# Designing a minibinder for orotate phosphoribosyltransferase

The target is orotate phosphoribosyltransferase from the Patescibacteria group.

Target sequence: MNLLEFQRSLEPAFYHVDSVTLDKFREMLESAEALWLHSGQPQAPHAELTSGKCSDGFADVLRLLRFSRIGFLLARELTLAIRSAYDGPIDWVVGSDHAGATLSQNVAVWLGANHDFTEKGEGKSQLWKRFKIEENEVVLQVEELMTTALTFQEVRKGIRAFHEYPIKFAPVAGVLVHRSDVTEIEQTRIVPYAHYDIKVWDPAECPFCKSGSVRVRPKTNWAQLTGKA

Starting binder sequence: MDDFESEENRVLFIMLKNIQVLAKQYKNGKIDKKKLDRRLNQLAQILKMQGYTLEMLAKTPYGKQFLEKLKKLPKESQKKFIEFLESK

Predicted complex (target, then binder):
Amino acid sequence: MNLLEFQRSLEPAFYHVDSVTLDKFREMLESAEALWLHSGQPQAPHAELTSGKCSDGFADVLRLLRFSRIGFLLARELTLAIRSAYDGPIDWVVGSDHAGATLSQNVAVWLGANHDFTEKGEGKSQLWKRFKIEENEVVLQVEELMTTALTFQEVRKGIRAFHEYPIKFAPVAGVLVHRSDVTEIEQTRIVPYAHYDIKVWDPAECPFCKSGSVRVRPKTNWAQLTGKA
Amino acid sequence: MDDFESEENRVLFIMLKNIQVLAKQYKNGKIDKKKLDRRLNQLAQILKMQGYTLEMLAKTPYGKQFLEKLKKLPKESQKKFIEFLESK
């Protein structure tokens, strides 16, 4: 798919734009080099992550979300999933830097809610820095990509640490691309738009290494990884 | 994800859910009129940005339900909403 042509084709008013099917979304992600999933063929190349671990998938959703009108359209789809699952108050929509910040801004627009985002602090921490959330207000968390619960929990910790009173979180959280089997964190249901099961192994335990598959770094060898030499 | 009878209704479904929440919060005393009007203005901005007019809302099932909820809110709030939606 040519993403620039698709973005230019979007009418200013999205009420005429059909739903983004999961197949179309996957095509968008792949066209942006934002998603790769292993074919399942034992000899096909597999990913080497920066950690040195092996993986059968790679996701970098910011590569798609840089297309601003496409990002606003996808936020409509995620907001629809959120409002289908939860019809209670949402006063703030928040995410973490970086792609989570832009996605959560767009979701906040569709909900008519306030927005800010957390920023990286020391270690794996996330810091809420600017605005008091009122004690009676409800916060919706949104992320573009969820791998583990860590970032989600650090965002909550950062928001709570900024306030002298408990903060209310919606019982749902939105995730544009969910890459694990986690369905709930801290009594909050994870509402994914798309779910791709991506596994990680130490090389010694990797089934693809055992079958002789070559390890390829996704960002520098995308054509080799996707078979598009 | 829920199936909708018309994909054109995706925006209006979101807007209907949003106003239902605001109306319940206001009726239950959880928000005051100042906050209600601010949040209604945000909804009017979304609808206007998406090209909706009052006439278009009145012609659709979700739009009619949205307008029915709006009619149960204070008359001044309704007037401000409609004036913004129909402004240039």
């Amino acid at each position: 798919m040519n993403l620039l042509e698709f973005q230019r084709s979007l009418e200013p008013a999205f009420y005429h734009v059909d739903s983004v099917t999961l197949d179309k979304f996957r095509e968008m992600l792949e066209s942006a080099e934002a998603l790769w999933l292993h074919s399942g063929q034992p000899q096909a190349p597999h990913a080497e992550l920066t950690s040195g671990k092996c993986s059968d998938g790679f996701a970098d959703v910011l590569r798609l979300l840089r297309f601003s009108r496409i990002g606003f359209l996808l936020a409509r789809e995620l907001t629809l999933a959120i409002r289908s699952a939860y019809d209670g108050p949402i006063d703030w929509v928040v995410g973490s830097d970086h792609a989570g910040a832009t996605l959560s801004q767009n979701v906040a627009v569709w909900l008519g809610a306030n927005h800010d985002f957390t920023e990286k602090g020391e270690g794996k921490s996330q810091l809420w820095k600017r605005f008091k959330i009122e004690e009676n207000e409800v916060v919706l968390q949104v992320e573009e990509l969820m791998t583990t619960a860590l970032t989600f929990q650090e965002v909550r910790k950062g928001i709570r640490a900024f306030h002298e009173y408990p903060i209310k979180f919606a019982p749902v959280a939105g995730v544009l691309v969910h890459r694990s089997d986690v369905t709930e964190i801290e009594q909050t249901r994870i509402v994914p738009y798309a779910h791709y099961d991506i596994k990680v192994w130490d090389p010694a335990e990797c089934p693809f290494c055992k079958s002789g598959s070559v390890r390829v770094r996704p960002k520098t060898n995308w054509a080799q990884l996707t078979g598009k030499a | 994800m829920d199936d909708f009878e018309s994909e054109e209704n995706r925006v209006l479904f979101i807007m209907l859910k949003n106003i239902q929440v605001l109306a319940k919060q206001y009726k239950n005393g959880k928000i005051d009129k100042k906050k209600l009007d601010r949040r209604l203005n945000q909804l009017a901005q979304i609808l206007k940005m998406q090209g909706y007019t009052l006439e278009m809302l009145a012609k659709t099932p979700y739009g009619k339900q949205f307008l029915e909820k709006l009619k149960k809110l204070p008359k001044e709030s309704q007037k401000k909403f409609i004036e913004f939606l129909e402004s240039k």

All structures and binding outcomes here are computed predictions, not measurements.

## The binder's opening loop and first helix

Step 1. What do the binder replacements p.Glu7Val and p.Val21Arg do together?

Result: They are predicted to destabilize the complex strongly. In the starting design, loop residue Glu7 hydrogen-bonds to target Ser19, while Val21 in helix 1 rests against target Asp87, Gly88 and Pro89. The variant cannot be placed reliably on the target, and neither replacement can be singled out.

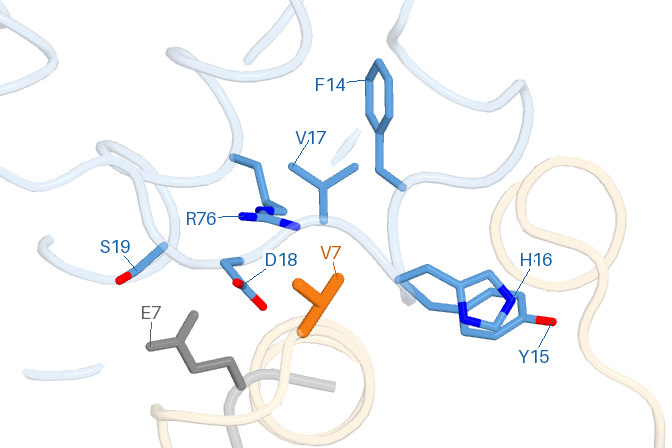
The p.Glu7Val variant overlaid on the earlier pose, with the old side chain gray, the new one orange and target residues, including Asp18 and Ser19, blue. Each close-up shows one of several predicted models, with close polar atoms joined by dashes; the text follows the consensus of the predictions, so the two can differ.

Step 2. How does p.Glu7Ser fare on its own?

Result: Predicted stability is about the same, so the starting design stays. Ser7 touches target His16 and Val17, and its backbone hydrogen-bonds to target Asp18. Removing a negative charge near Asp18 may offset losing the Ser19 bond and binder Val11's contact with target Tyr15.

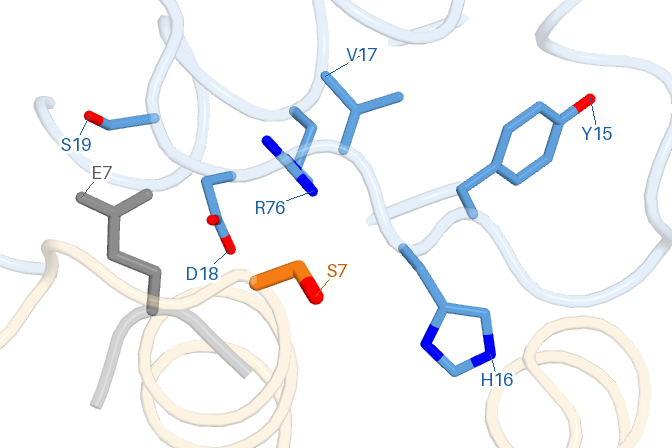
Replacement p.Glu7Ser beside target His16, Val17, Asp18 and Ser19.

## The binder's second helix

Step 3. What follows from reversing a charge with p.Arg39Glu?

Result: The reversal is predicted to destabilize the complex. Arg39 forms a salt bridge with target Asp91 and hydrogen-bonds to the target backbone at Ile90 and Gly112. Glutamate loses these links and puts like charges together, which probably outweighs a new contact between binder Gln25 and target Pro89.

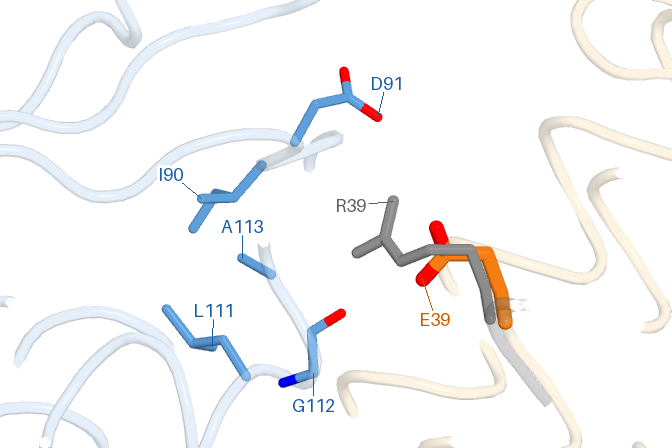
Replacement p.Arg39Glu near target Ile90, Asp91 and Gly112.

Step 4. What is the effect of p.Gln42Lys?

Result: It is predicted to stabilize the complex, and this variant becomes the best design so far. Lys42 keeps glutamine's contact with target Gly112 and adds a hydrogen bond to target Asn114. Lysine's longer reach and charged tip may suit this polar patch.

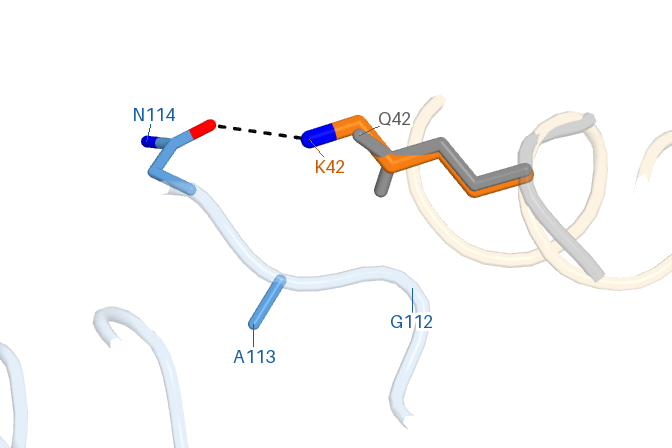
Replacement p.Gln42Lys with target Gly112, Ala113 and Asn114.

Step 5. With Lys42 carried forward, what does p.Gln50Tyr do?

Result: Strong destabilization is predicted. Gln50 lies against target Phe14 and Trp110 and hydrogen-bonds to the Phe14 backbone. Tyrosine keeps only the Trp110 contact, suggesting that a bulky ring cannot stand in for the slim, neutral amide.

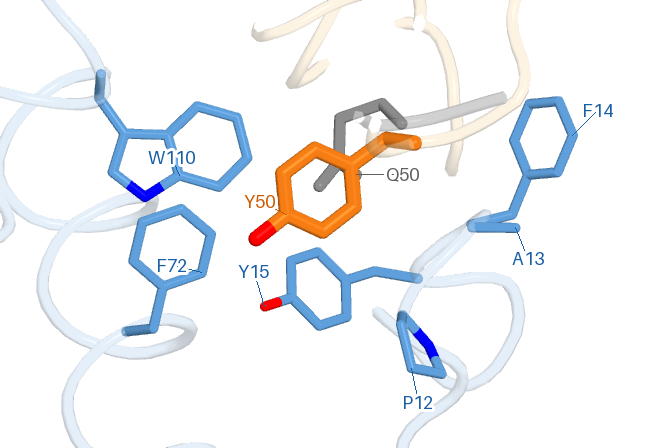
Replacement p.Gln50Tyr among target Phe14, Tyr15 and Trp110.

## The loop at the interface edge

Step 6. How does the complex respond to p.Glu7Ala?

Result: Its predicted stability hardly moves, and Glu7 stays. In the best design so far, Glu7 has no consistent target partner. Alanine touches target Val17, while binder Ile46 loses contact with target Val109.

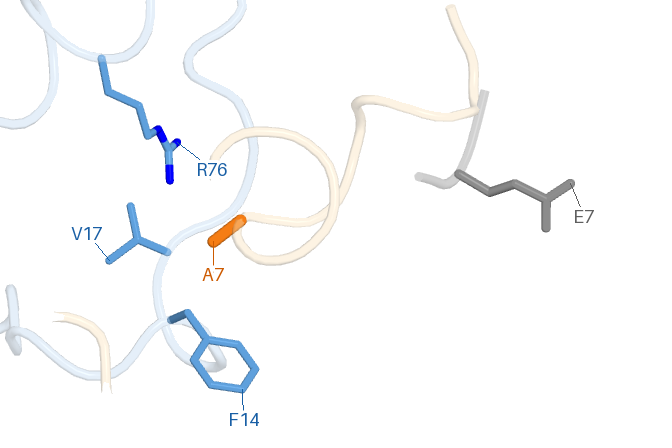
Replacement p.Glu7Ala near target Phe14, Val17 and Arg76, with the old binder overlaid on the new pose.

Step 7. What about the neighboring replacement p.Ser6Thr?

Result: No appreciable change is predicted, and it is not kept. Neither side chain engages the target consistently, so threonine's extra methyl group probably has little to act on.

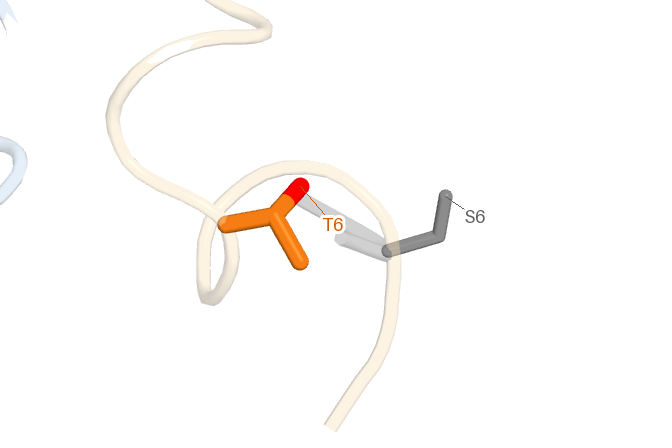
Replacement p.Ser6Thr, with the old binder overlaid on the new pose and no target residue near enough to draw.

## The contact helices and their flanking loops

Step 8. What happens when p.Asn18Gln accompanies p.Tyr52Ile?

Result: The pair is predicted to destabilize the complex. Asn18 in helix 1 hydrogen-bonds to target Arg83 and the backbone of target Trp110. The longer glutamine keeps the Arg83 bond but shifts the backbone bond to target Leu111. In the loop after helix 2, Ile52 loses tyrosine's contact with target Tyr15. Binder Lys35 also loses its salt bridge to target Asp91, and binder Arg39 its bonds to the target backbone. Either replacement could be responsible.

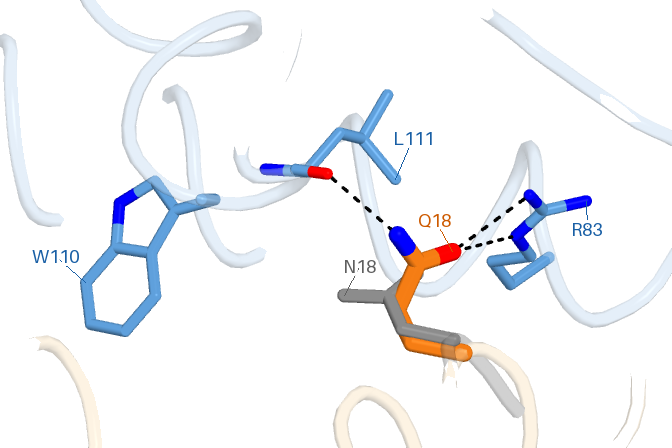
Replacement p.Asn18Gln with target Arg83, Trp110 and Leu111.

Step 9. How do p.Phe4Ala and p.Lys42Ile fare together?

Result: Destabilization is predicted. In the opening loop, Ala4 loses the phenyl ring's contacts with target Leu80 and Ser84. Ile42 still meets target Gly112, but its side chain cannot hydrogen-bond to Asn114. Losses elsewhere include binder Lys35's salt bridge, and the two replacements' effects cannot be separated.

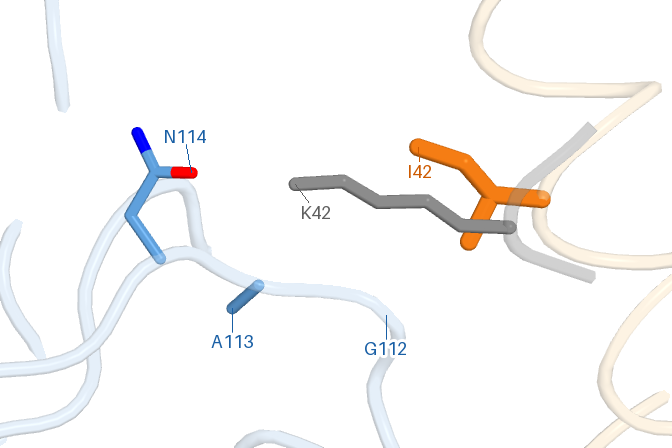
Replacement p.Lys42Ile beside target Gly112, Ala113 and Asn114.

Step 10. What does an aromatic ring do in p.Ile14Phe?

Result: It is predicted to destabilize the complex severely. Ile14 in helix 1 sits against Thr79 and Leu80 of a target helix. The variant has no reliable binding arrangement. Since both side chains are hydrophobic, the ring's size or shape is a plausible cause.

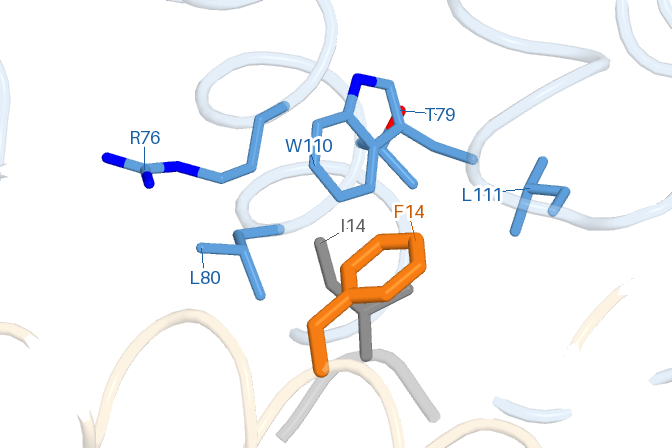
Replacement p.Ile14Phe among target Thr79, Leu80, Trp110 and Leu111.

Step 11. What comes of removing a charge with p.Glu5Gln?

Result: The predicted effect is essentially neutral, and Glu5 stays. This loop residue only grazes target Ser19, so there is probably little to lose. Gln5 finds no regular partner, and binder Arg10 loses its packing against target Arg76.

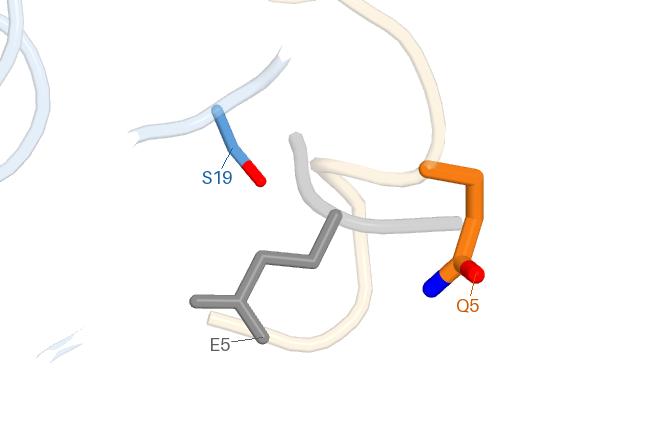
Replacement p.Glu5Gln near target Ser19.

Step 12. What does p.Lys17Ile do in helix 1?

Result: Predicted stability is about level, and Lys17 stays. Isoleucine gives up the salt bridge to target Asp87 but still touches that residue and target Arg83. Elsewhere, binder Glu7 gains a salt bridge to target Arg76, binder Arg10 stops packing against that arginine, and binder Gln25 meets target Pro89. These gains and losses may cancel.

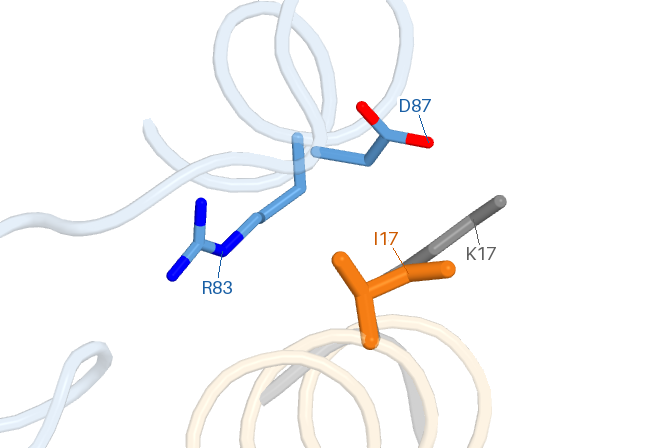
Replacement p.Lys17Ile with target Arg83 and Asp87.

Step 13. How does p.Lys42Val compare with the best design so far?

Result: Valine is predicted to destabilize the complex. It keeps the contact with target Gly112 but loses the Asn114 bond. Binder Arg39 also loses its bonds to the target backbone, and binder Asn18 its contact with target Leu111. A short, branched, nonpolar side chain here may unsettle the surrounding network.

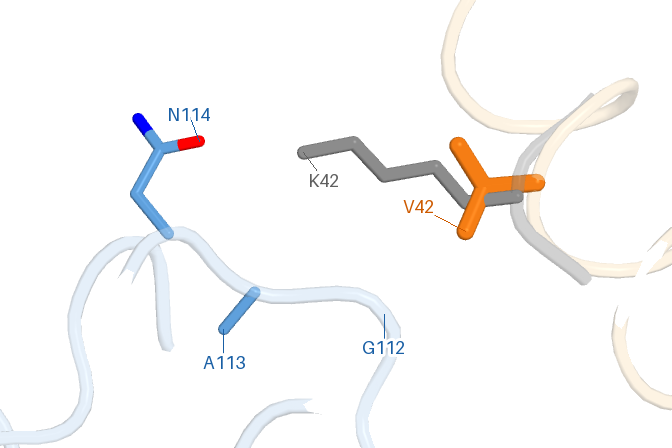
Replacement p.Lys42Val beside target Gly112, Ala113 and Asn114.

Step 14. What is the joint effect of p.Arg10Gln and p.Asn18Asp?

Result: The prediction is a large destabilization, with no dependable placement of the binder. Arg10 in helix 1 hydrogen-bonds to target Ser19 and lies along target Arg76 and Leu80, a span glutamine may not cover. Aspartate at 18 lacks the amide that donates a hydrogen bond to the target backbone. Either change could matter.

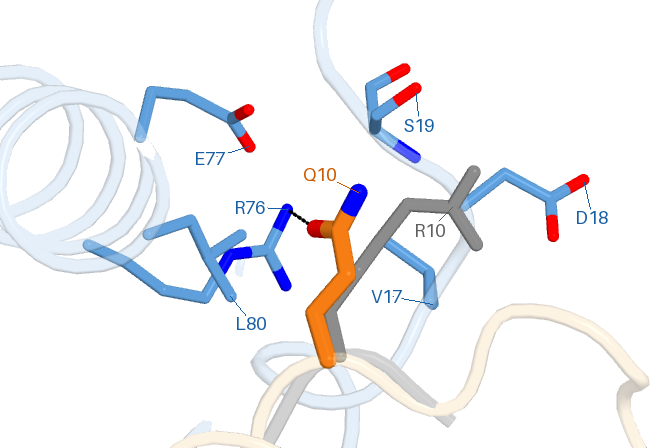
Replacement p.Arg10Gln near target Ser19, Arg76, Glu77 and Leu80.

Step 15. What happens with p.Lys17Leu plus p.Gln50Glu?

Result: Together they are predicted to destabilize the complex greatly. Leu17 still touches target Arg83 but loses the Asp87 salt bridge. Glu50 hydrogen-bonds to the target backbone at Phe14 and Tyr15 and touches target Ala13, but leaves target Trp110. Because step 12 tolerates losing the same salt bridge, a negative charge in this aromatic patch is the likelier cause, though it is not tested alone.

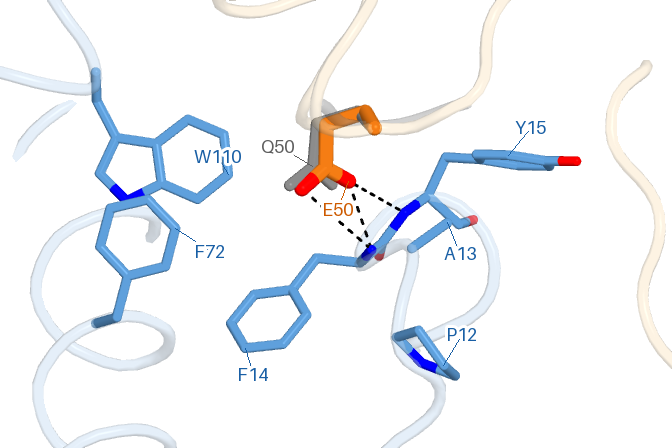
Replacement p.Gln50Glu among target Ala13, Phe14, Tyr15 and Trp110.

Step 16. How does the complex respond to p.Asn18Trp with p.Val21Arg?

Result: It is predicted to be strongly destabilized, and the new contacts cannot be assigned with confidence. Both replacements enlarge side chains that already touch the target, Asn18 at target Trp110 and Leu111, and Val21 around target Gly88. Crowding is plausible, as is the loss of asparagine's hydrogen bonds.

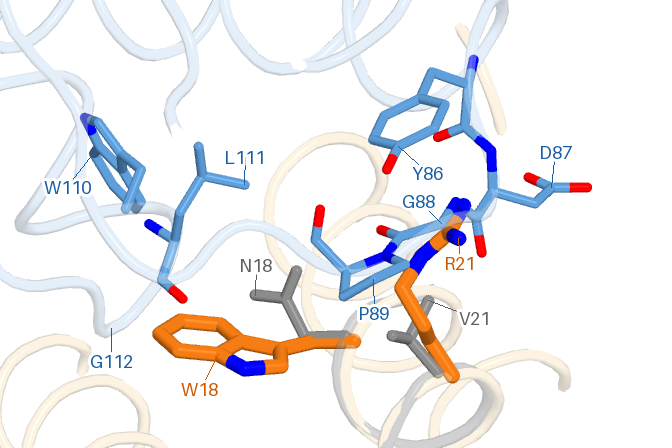
Replacements p.Val21Arg and p.Asn18Trp overlaid on the earlier pose, near target Asp87, Pro89, Trp110 and Leu111.

Step 17. What do p.Asp3Glu and p.Leu43Tyr do together?

Result: They are predicted to stabilize the complex, and both join Lys42 in the best design so far. Loop position 3 has no consistent target contact before or after. In helix 2, Leu43 only brushes target Leu111, and tyrosine brushes both Leu111 and Gly112. Binder Lys42 actually loses its bond to target Asn114, and binder Ile46 its contact with target Val109. The contacts do not explain the gain, and neither replacement can take sole credit.

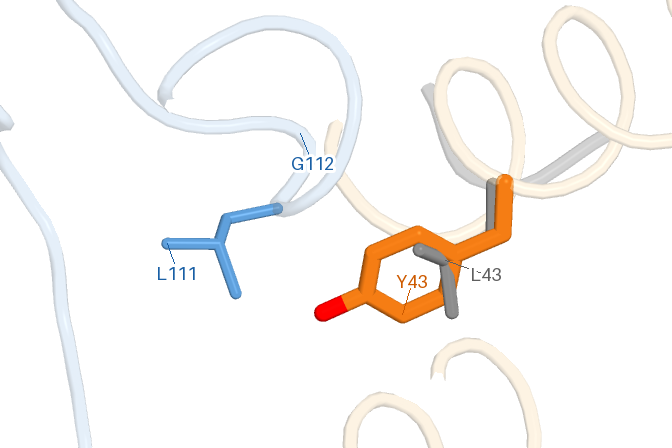
Replacement p.Leu43Tyr near target Leu111 and Gly112.

Step 18. On that design, what is the effect of p.Asn18Arg with p.Lys42Arg?

Result: Severe destabilization is predicted, without a trustworthy binding arrangement. Arginine at 18 may be too long to reproduce asparagine's hydrogen bonds, and would bring a positive charge near target Arg83. Arginine at 42 preserves the charge beside target Gly112, but its share of the effect is unknown.

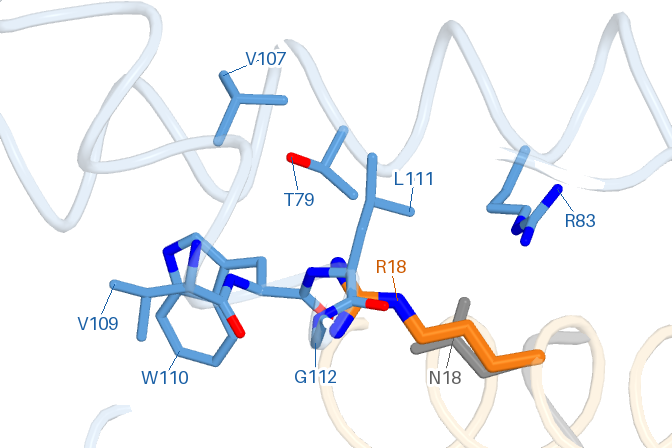
Replacement p.Asn18Arg overlaid on the earlier pose, among target Thr79, Arg83, Trp110 and Leu111.

## The whole interface

The best design overall comes from step 17 and carries p.Asp3Glu, p.Gln42Lys and p.Leu43Tyr. Together they are predicted to stabilize the complex greatly relative to the start, and the interface is modelled with confidence.

Final binder sequence: MDEFESEENRVLFIMLKNIQVLAKQYKNGKIDKKKLDRRLNKYAQILKMQGYTLEMLAKTPYGKQFLEKLKKLPKESQKKFIEFLESK

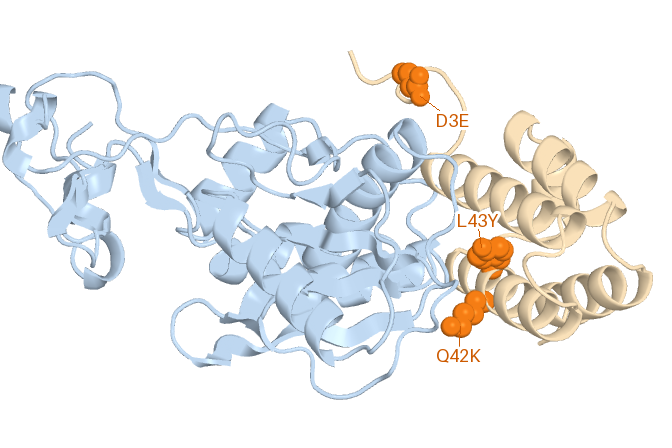
The final complex, with the target pale blue, the binder pale orange and the side chains that differ from the start as orange spheres.

Along binder helix 1, the predictions favor hydrophobic Phe13 and Ile14 against the target helix around Leu80, flanked by Arg10 pairing with target Glu77 and a compact Val21 beside target Pro89. Binder position 18 appears to want a short, neutral amide linking target Arg83 and the Trp110 backbone. However, positions 10, 18 and 21 are only changed in paired replacements, and Phe13 is untested.

Along binder helix 2, the predictions favor a positive Arg39 facing target Asp91, a long, polar lysine at 42, and a neutral Gln50 touching both target Phe14 and Trp110. The bond to target Asn114 is not essential, since the final design lacks it. Binder Tyr43 and Glu3 are supported only as a pair. Binder Ile46, Met49, Tyr52 and Met56 cover the target's aromatic Trp110, Phe72 and Tyr15, though no step isolates their value.

The predictions argue against phenylalanine at binder position 14, tyrosine at 50, a negative charge at 39 and probably at 50, and branched nonpolar residues at 42. Bulky side chains at 18 and 21 also look risky. Binder positions 5, 6 and 7 tolerate the single replacements tried, as position 17 does isoleucine, but without predicted gain.